Tuning a Minibinder Against a Desulfoferrodoxin Iron-Binding Domain

The starting design, a 66-residue minibinder, lay with its N-terminal strand along the edge of a desulfoferrodoxin ferrous iron-binding domain-containing protein from Bacteroidota. All structures and effects on binding described here were computed, not measured.

Target: MQRRDVLKRIGMASVIGVSGIVAYACKSNSDDEAEEQAAMDAAMKDSKKTVLSERDKLIVNRNKNGFADPKNPTEAELKHTPEITIGKVDADGFAIVSVVVGSKGVVHPATAEHWIDYLTFFVNDQKKSHIENENGEIRGFAQFSYKLKAGDIVKVESGCNLHGIWESSMVFIG

Starting design: GVVVPLGPYNREMPSPAEWAEELKTPEGRGNPHVAAILEVLAKMSPEEVEAIRERVRRYLERERAQ

Predicted starting complex, target first:
């Protein structure tokens, strides 16, 4: 099986689909655009350096994790990766963004020793909301009503008090 | 709503040109998720589609650099 065929089957199609659809229907970027984008990306990378708060120090593993192989997720990946569902846009332009930790029907523990400590909701790299759980007998779940437009990139970060920071992201199409 | 997941990947990503080759086949175009995305994008102007493509490209490049 060719590497490209494996990537297509593993779910890279979602990310590849947007880029590929645009390339199929439109022109590729010029070299000037690539250089300008690289400069902007470098500036954004510098601005994202994080200083840990006292609460952040309670989180044991700060690796950003997600599915390495979406066709064959591990139990840890299923328990920790937030599942994001976006409803229909209402008459005022708002959609309900629902988040549960974890994915594919697997629910993360909620005990005094092991819980989802926080969820942070981003749109286009800007923090829009952050919720913190004071202790462990509550599940990692939230809903956000937000004015989503086509092309908005939605991301949720979930902090497990024992096993690090996990995230999911998607582009909203319509 | 229709979405395209963008989760982190642990390996190389196909280029836009490689993805465009997949869309030339009936199998690639017949995928229900691809069909839903194409239906929505077909109702947009070329400028709107390019803006989405560029935003996704920038996001993915930034994520890989971390």
């Amino acid at each position: 099986m060719q590497r490209r065929d494996v990537l297509k089957r593993i779910g890279m199609a979602s990310v590849i689909g947007v880029s590929g659809i645009v390339a199929y229907a439109c022109k590729s970027n010029s070299d000037d655009e690539a250089e300008e984008q690289a400069a902007m990306d470098a500036a954004m990378k510098d601005s994202k350096k994080t200083v840990l708060s006292e609460r952040d120090k309670l989180i044991v593993n700060r690796n950003k994790n997600g599915f390495a192989d979406p066709k064959n997720p591990t139990e840890a990946e299923l328990k920790h990766t937030p599942e994001i569902t976006i409803g229909k846009v209402d008459a005022d332009g708002f959609a309900i963004v629902s988040v549960v930790v974890g994915s594919k029907g697997v629910v993360h523990p909620a005990t005094a020793e092991h819980w989802i400590d926080y969820l942070t909701f981003f749109v286009n790299d800007q923090k829009k909301s952050h919720i913190e759980n004071e202790n462990g007998e509550i599940r990692g779940f939230a809903q956000f009503s937000y004015k989503l437009k086509a092309g908005d990139i939605v991301k949720v970060e979930s902090g497990c008090n024992l096993h690090g920071i996990w995230e999911s992201s998607m582009v909203f199409i319509g | 709503g229709v979405v395209v997941p963008l989760g982190p990947y642990n390996r190389e990503m196909p280029s836009p040109a490689e993805w465009a080759e997949e869309l030339k086949t009936p199998e690639g175009r017949g995928n229900p998720h691809v069909a839903a995305i194409l239906e929505v994008l077909a109702k947009m102007s070329p400028e709107e589609v390019e803006a989405i493509r560029e935003r996704v490209r920038r996001y993915l490049e930034r994520e890989r650099a971390q």

The binder's Val2, Val4 and Leu6 formed backbone hydrogen bonds along the target's C-terminal strand, from Ser169 to Gly174. Its third helix covered the target's Ala150 to Ile153. Each trial mutated the baseline, the best design up to that point.

Trial 1 introduced V34I in the second helix, where valine had no steady target contact. Computationally, the mutant bound favorably compared with the baseline and replaced it. Isoleucine made no steady contact either, but the pose shifted and the binder's Glu63 gained a salt bridge to the target's Lys155, suggesting an indirect benefit.

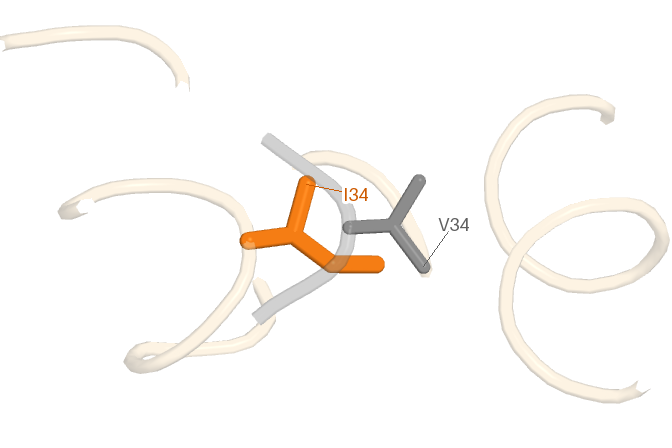
V34I has no target residue near enough to draw; close-ups show old side chains in gray, new ones in orange and target residues in blue. The close-ups each come from a single predicted structure, whose polar contacts are dashed; some don't hold up in repeat predictions, and the text doesn't count them.

Trial 2 made Q66M, replacing a terminal glutamine that hydrogen-bonded to the target's Lys64. The modelled binder appeared to bind less tightly. Methionine, a poor hydrogen-bonding partner, only grazed that lysine, and the Glu63 salt bridge disappeared. Both polar losses probably contributed.

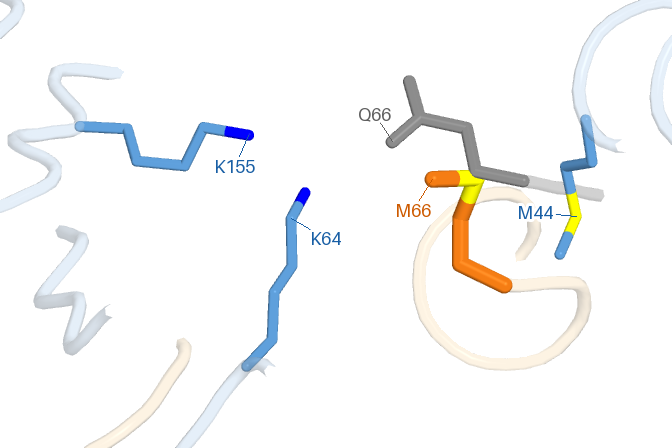
Q66M with the target's Met44, Lys64 and Lys155.

In trial 3, V4A shortened a strand residue that packed against the target's Val171 and Ile173. The mutant was predicted to rank below the baseline. Alanine kept the backbone hydrogen bond to Val171 but lost both side-chain contacts, suggesting that strand pairing needed hydrophobic support.

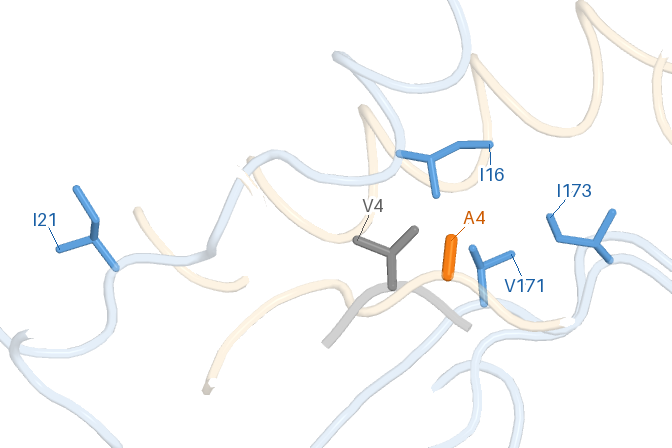
V4A with the target's Ile16, Ile21, Val171 and Ile173.

Trial 4 combined G7T/R55L. Gly7 had made a backbone hydrogen bond to the target's Ser169. Arg55 had formed a salt bridge with the target's Asp152, hydrogen-bonded to the Gly151 backbone and packed against Gly151 and Ile153. Predicted affinity stood far below the baseline's, and no reliable pose emerged. Lost loop flexibility or lost charge could have been responsible.

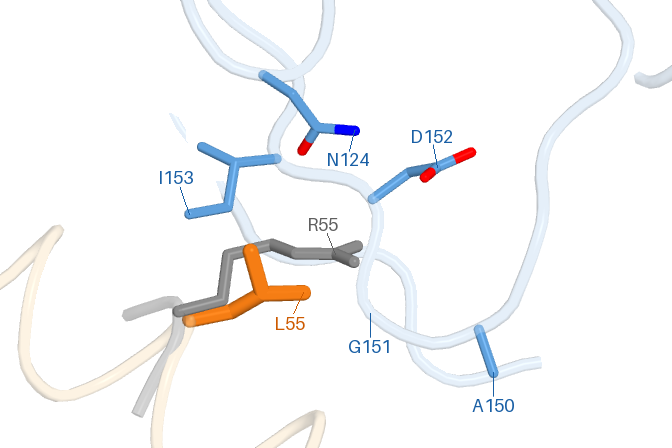
R55L, overlaid on the earlier pose, with the target's Asn124 and Ala150 to Ile153.

Trial 5 placed E22Y in the first helix, where glutamate had no persistent contact with the target. Computed binding strength seemed much higher, and this variant became the baseline. Tyrosine also lacked a persistent contact, so its own interactions did not explain the gain. The pose shifted, bringing the binder's Ile37 and Met44 onto the target's Ile173, which may have outweighed packing lost at the binder's Val4 and Leu6.

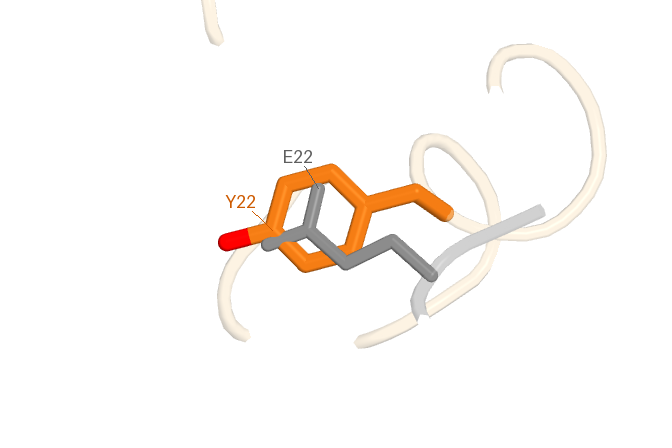
E22Y, with no target residue close enough to be shown.

Trial 6 tested I52K in the third helix, where isoleucine rested on the target's Ala150 and Gly151. The predicted verdict on binding was strongly unfavorable. The complex could not be placed with confidence, perhaps because a long, charged side chain suited this close, nonpolar contact poorly.

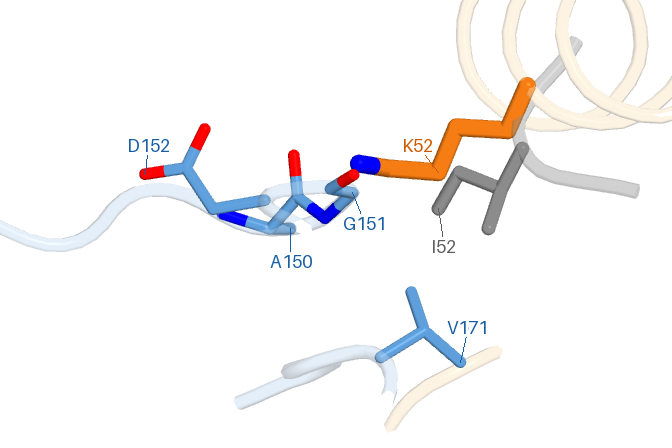
I52K, overlaid on the earlier pose, with the target's Ala150, Gly151, Asp152 and Val171.

Trial 7 made Y9V at a loop tyrosine that brushed the target's Phe67 and Pro70. Computationally, the mutant compared unfavorably with the baseline. Valine kept only a faint contact with Pro70, so the ring's reach may have mattered, although such light contacts offered a weak explanation.

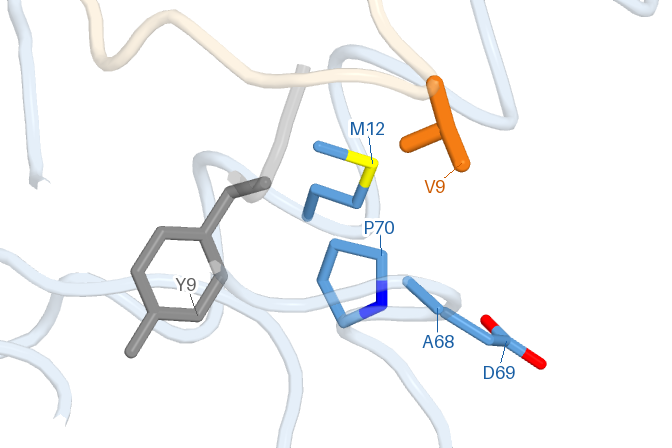
Y9V, with the old binder overlaid on the new pose, near the target's Met12, Ala68, Asp69 and Pro70.

In trial 8, Y59L replaced a third-helix ring that lay against the target's Asp125, Ile153 and Ser169. The binder was predicted to hold the target far less tightly. Leucine kept Ile153 and reached Asn124 but lost the other contacts. Tyrosine's broad ring and polar tip probably better matched this partly polar surface.

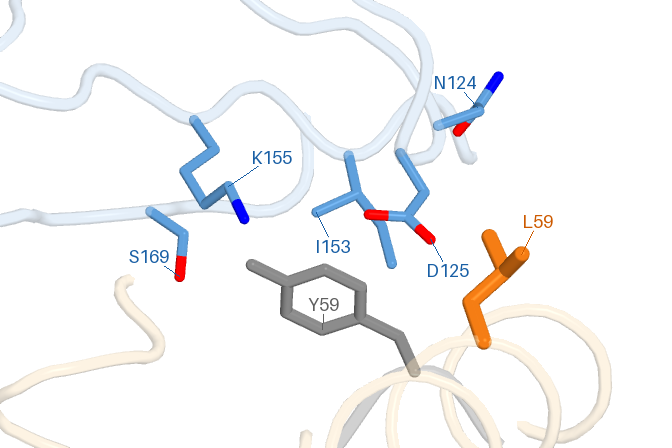
Y59L with the target's Asn124, Asp125, Ile153, Lys155 and Ser169.

Trial 9 introduced P5L at a strand proline that scarcely met the target's Ser169 and Met170. The mutant ranked alongside the baseline in predicted binding and was not kept. Leucine packed against the target's Val22, Tyr24 and Met170 and made a backbone hydrogen bond to Ala23. The binder's Ile37 left the target's Ile173, however, so gains and losses may have cancelled.

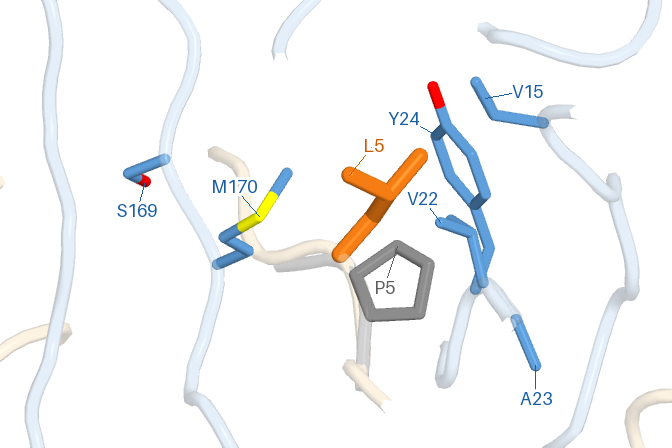
P5L, with the old binder overlaid on the new pose, near the target's Val22, Ala23, Tyr24 and Met170.

Trial 10 paired V40I/R55Y. Val40 had packed against the target's Ile173, while Arg55 had held Gly151 to Ile153. Expected affinity fell well below the baseline's, with no dependable pose. Crowding at either position or the loss of charge was plausible, but the causes could not be separated.

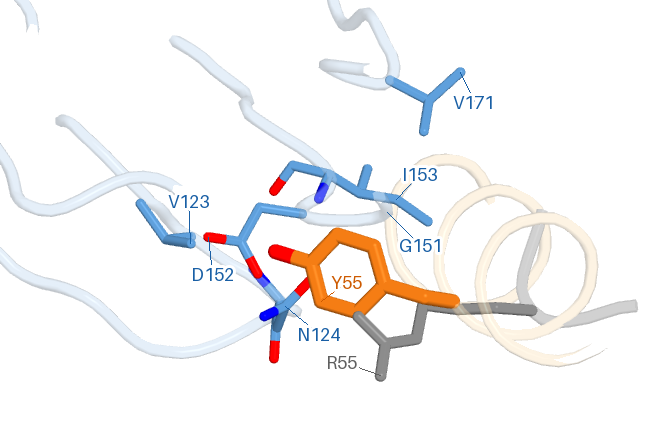
R55Y, overlaid on the earlier pose, with the target's Asn124, Gly151, Asp152 and Ile153.

Trial 11 made V3K at a strand valine nestled among the target's Ile86, Met170 and Phe172. Modelled binding seemed much weaker than the baseline's. Lysine retained only Met170, probably because its charge was unwelcome in this hydrophobic cluster.

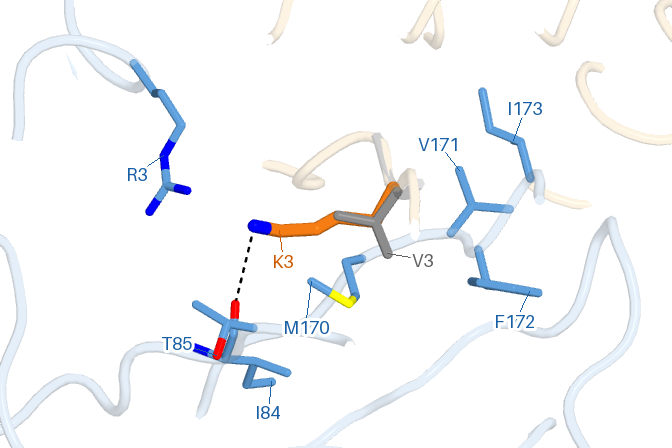
V3K, with the old binder overlaid on the new pose, near the target's Met170, Val171, Phe172 and Ile173.

Trial 12 combined L6W/R55Q. Leu6 had packed along the target's Ser169 to Val171 and bonded to the Ser169 backbone, and Arg55 had paired with the target's Asp152. The computed verdict was sharply unfavorable, and the pose was uncertain. Tryptophan may have been too bulky, or neutral glutamine an inadequate substitute for arginine.

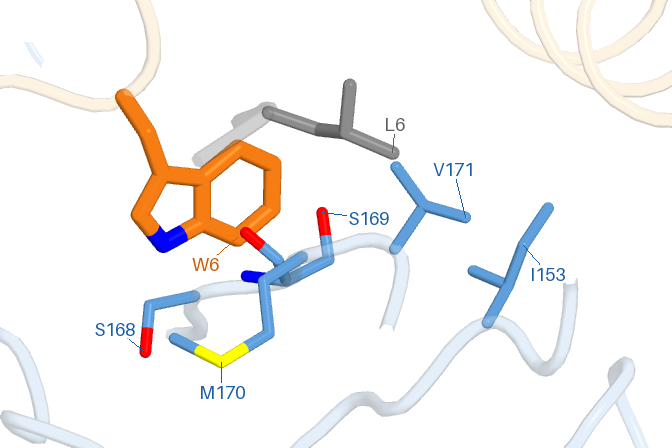
L6W, overlaid on the earlier pose, with the target's Ile153 and Ser168 to Val171.

Trial 13 tested N10Y/R55K. Asn10, in a loop, had no steady target contact, while Arg55 still engaged the target's Gly151 to Ile153. Computationally, the double mutant bound better than the baseline and succeeded it. Tyr10 packed against the target's Arg9 and Met12. Lys55 lost the Asp152 salt bridge but kept the Gly151 and Ile153 contacts and added a hydrogen bond to the target's Asn124. A long, positive side chain seemed to suit this position, although neither mutation could be credited alone.

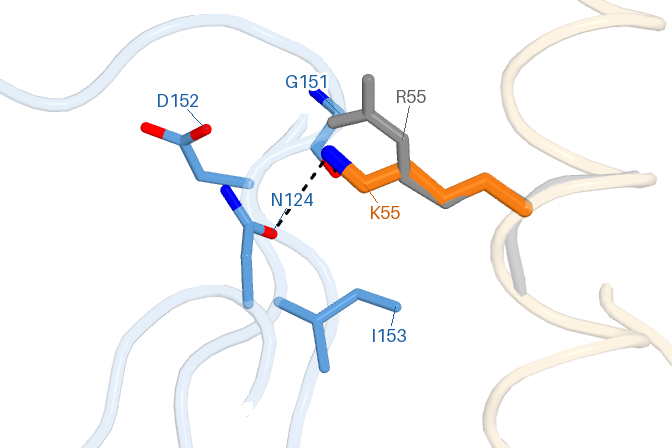
R55K, with the old binder overlaid on the new pose, near the target's Asn124, Gly151, Asp152 and Ile153.

Trial 14 made P5I/L6I. Pro5 now touched the target's Ile16, and Leu6 lay along its Ser169 to Val171. The modelled binder appeared to bind less tightly. Ile5 reached the target's Val22 to Tyr24 and Met170, while Ile6 lost Val171. Because leucine at position 5 had been neutral, suspicion fell on position 6, though this was not isolated.

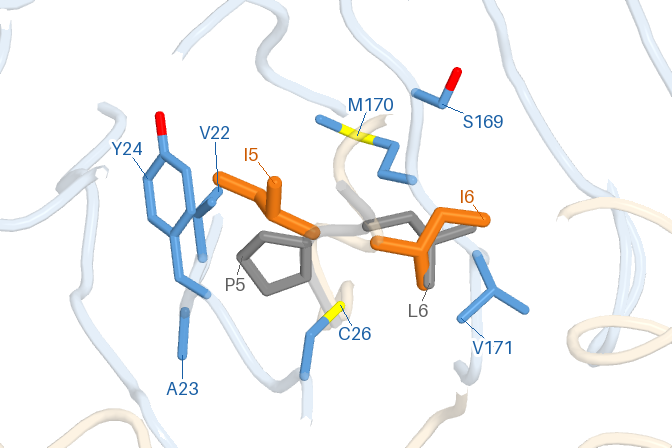
P5I/L6I, with the old binder overlaid on the new pose, near the target's Val22 to Tyr24 and Ser169 to Val171.

Trial 15 introduced I52Y at the isoleucine covering the target's Ala150 and Gly151. The mutant was predicted to rank far below the baseline and had no trustworthy pose. Together with the lysine result, this suggested a snug site suited to a compact aliphatic group.

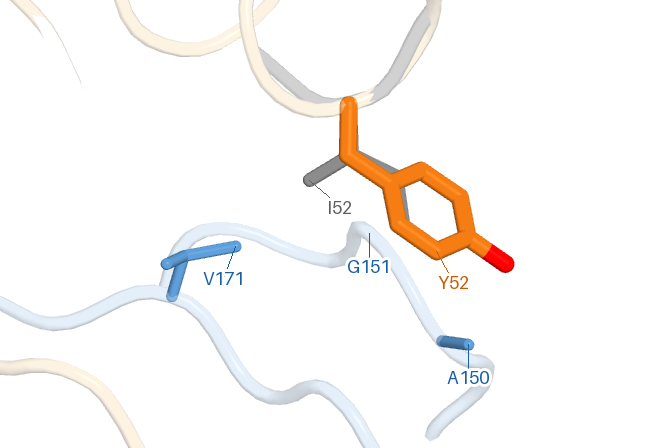
I52Y, overlaid on the earlier pose, with the target's Ala150, Gly151 and Val171.

Trial 16 made E12Q at a loop glutamate without a lasting target contact. Predicted affinity stood below the baseline's. Glutamine only skimmed the target's Gly11, which explained little. The pose shifted, and the binder's Tyr59 lost a hydrogen bond to the target's Ser169, a possible indirect cause.

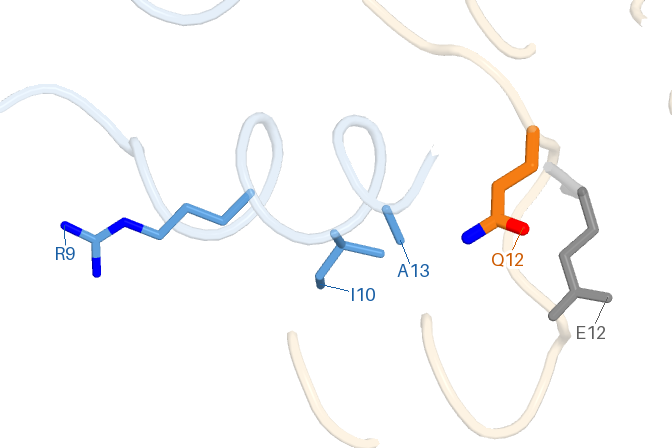
E12Q with the target's Arg9, Ile10 and Ala13.

The best design carried N10Y/E22Y/V34I/R55K and was predicted to bind far better than the start. In its confidently modelled interface, Tyr22 had come to rest on the target's Ile10, Gly11 and Ala13.

Final design: GVVVPLGPYYREMPSPAEWAEYLKTPEGRGNPHIAAILEVLAKMSPEEVEAIREKVRRYLERERAQ

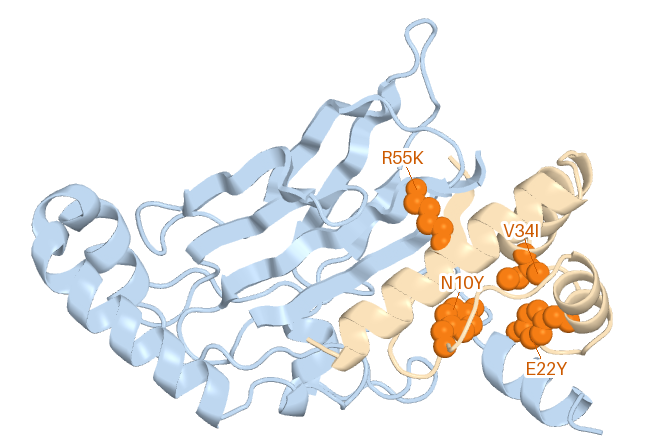
The whole final complex, with the target pale blue, the binder pale orange and the mutated side chains as orange spheres.

The predictions favored a binder strand paired with the target's C-terminal strand, with hydrophobic valines at binder positions 3 and 4 and, less certainly, leucine at 6. In the third helix they favored compact Ile52 over the target's Ala150 and Gly151, aromatic Tyr59 across its Ile153 and Ser169, and probably a positive residue at 55. Binder tyrosines at 9, 22 and possibly 10, polar Gln66 and hydrophobic cover for the target's Ile173 added support. They disfavored charge at binder positions 3 and 52, a ring at 52, smaller side chains at 4, 9 and 59, and neutralizing Glu12.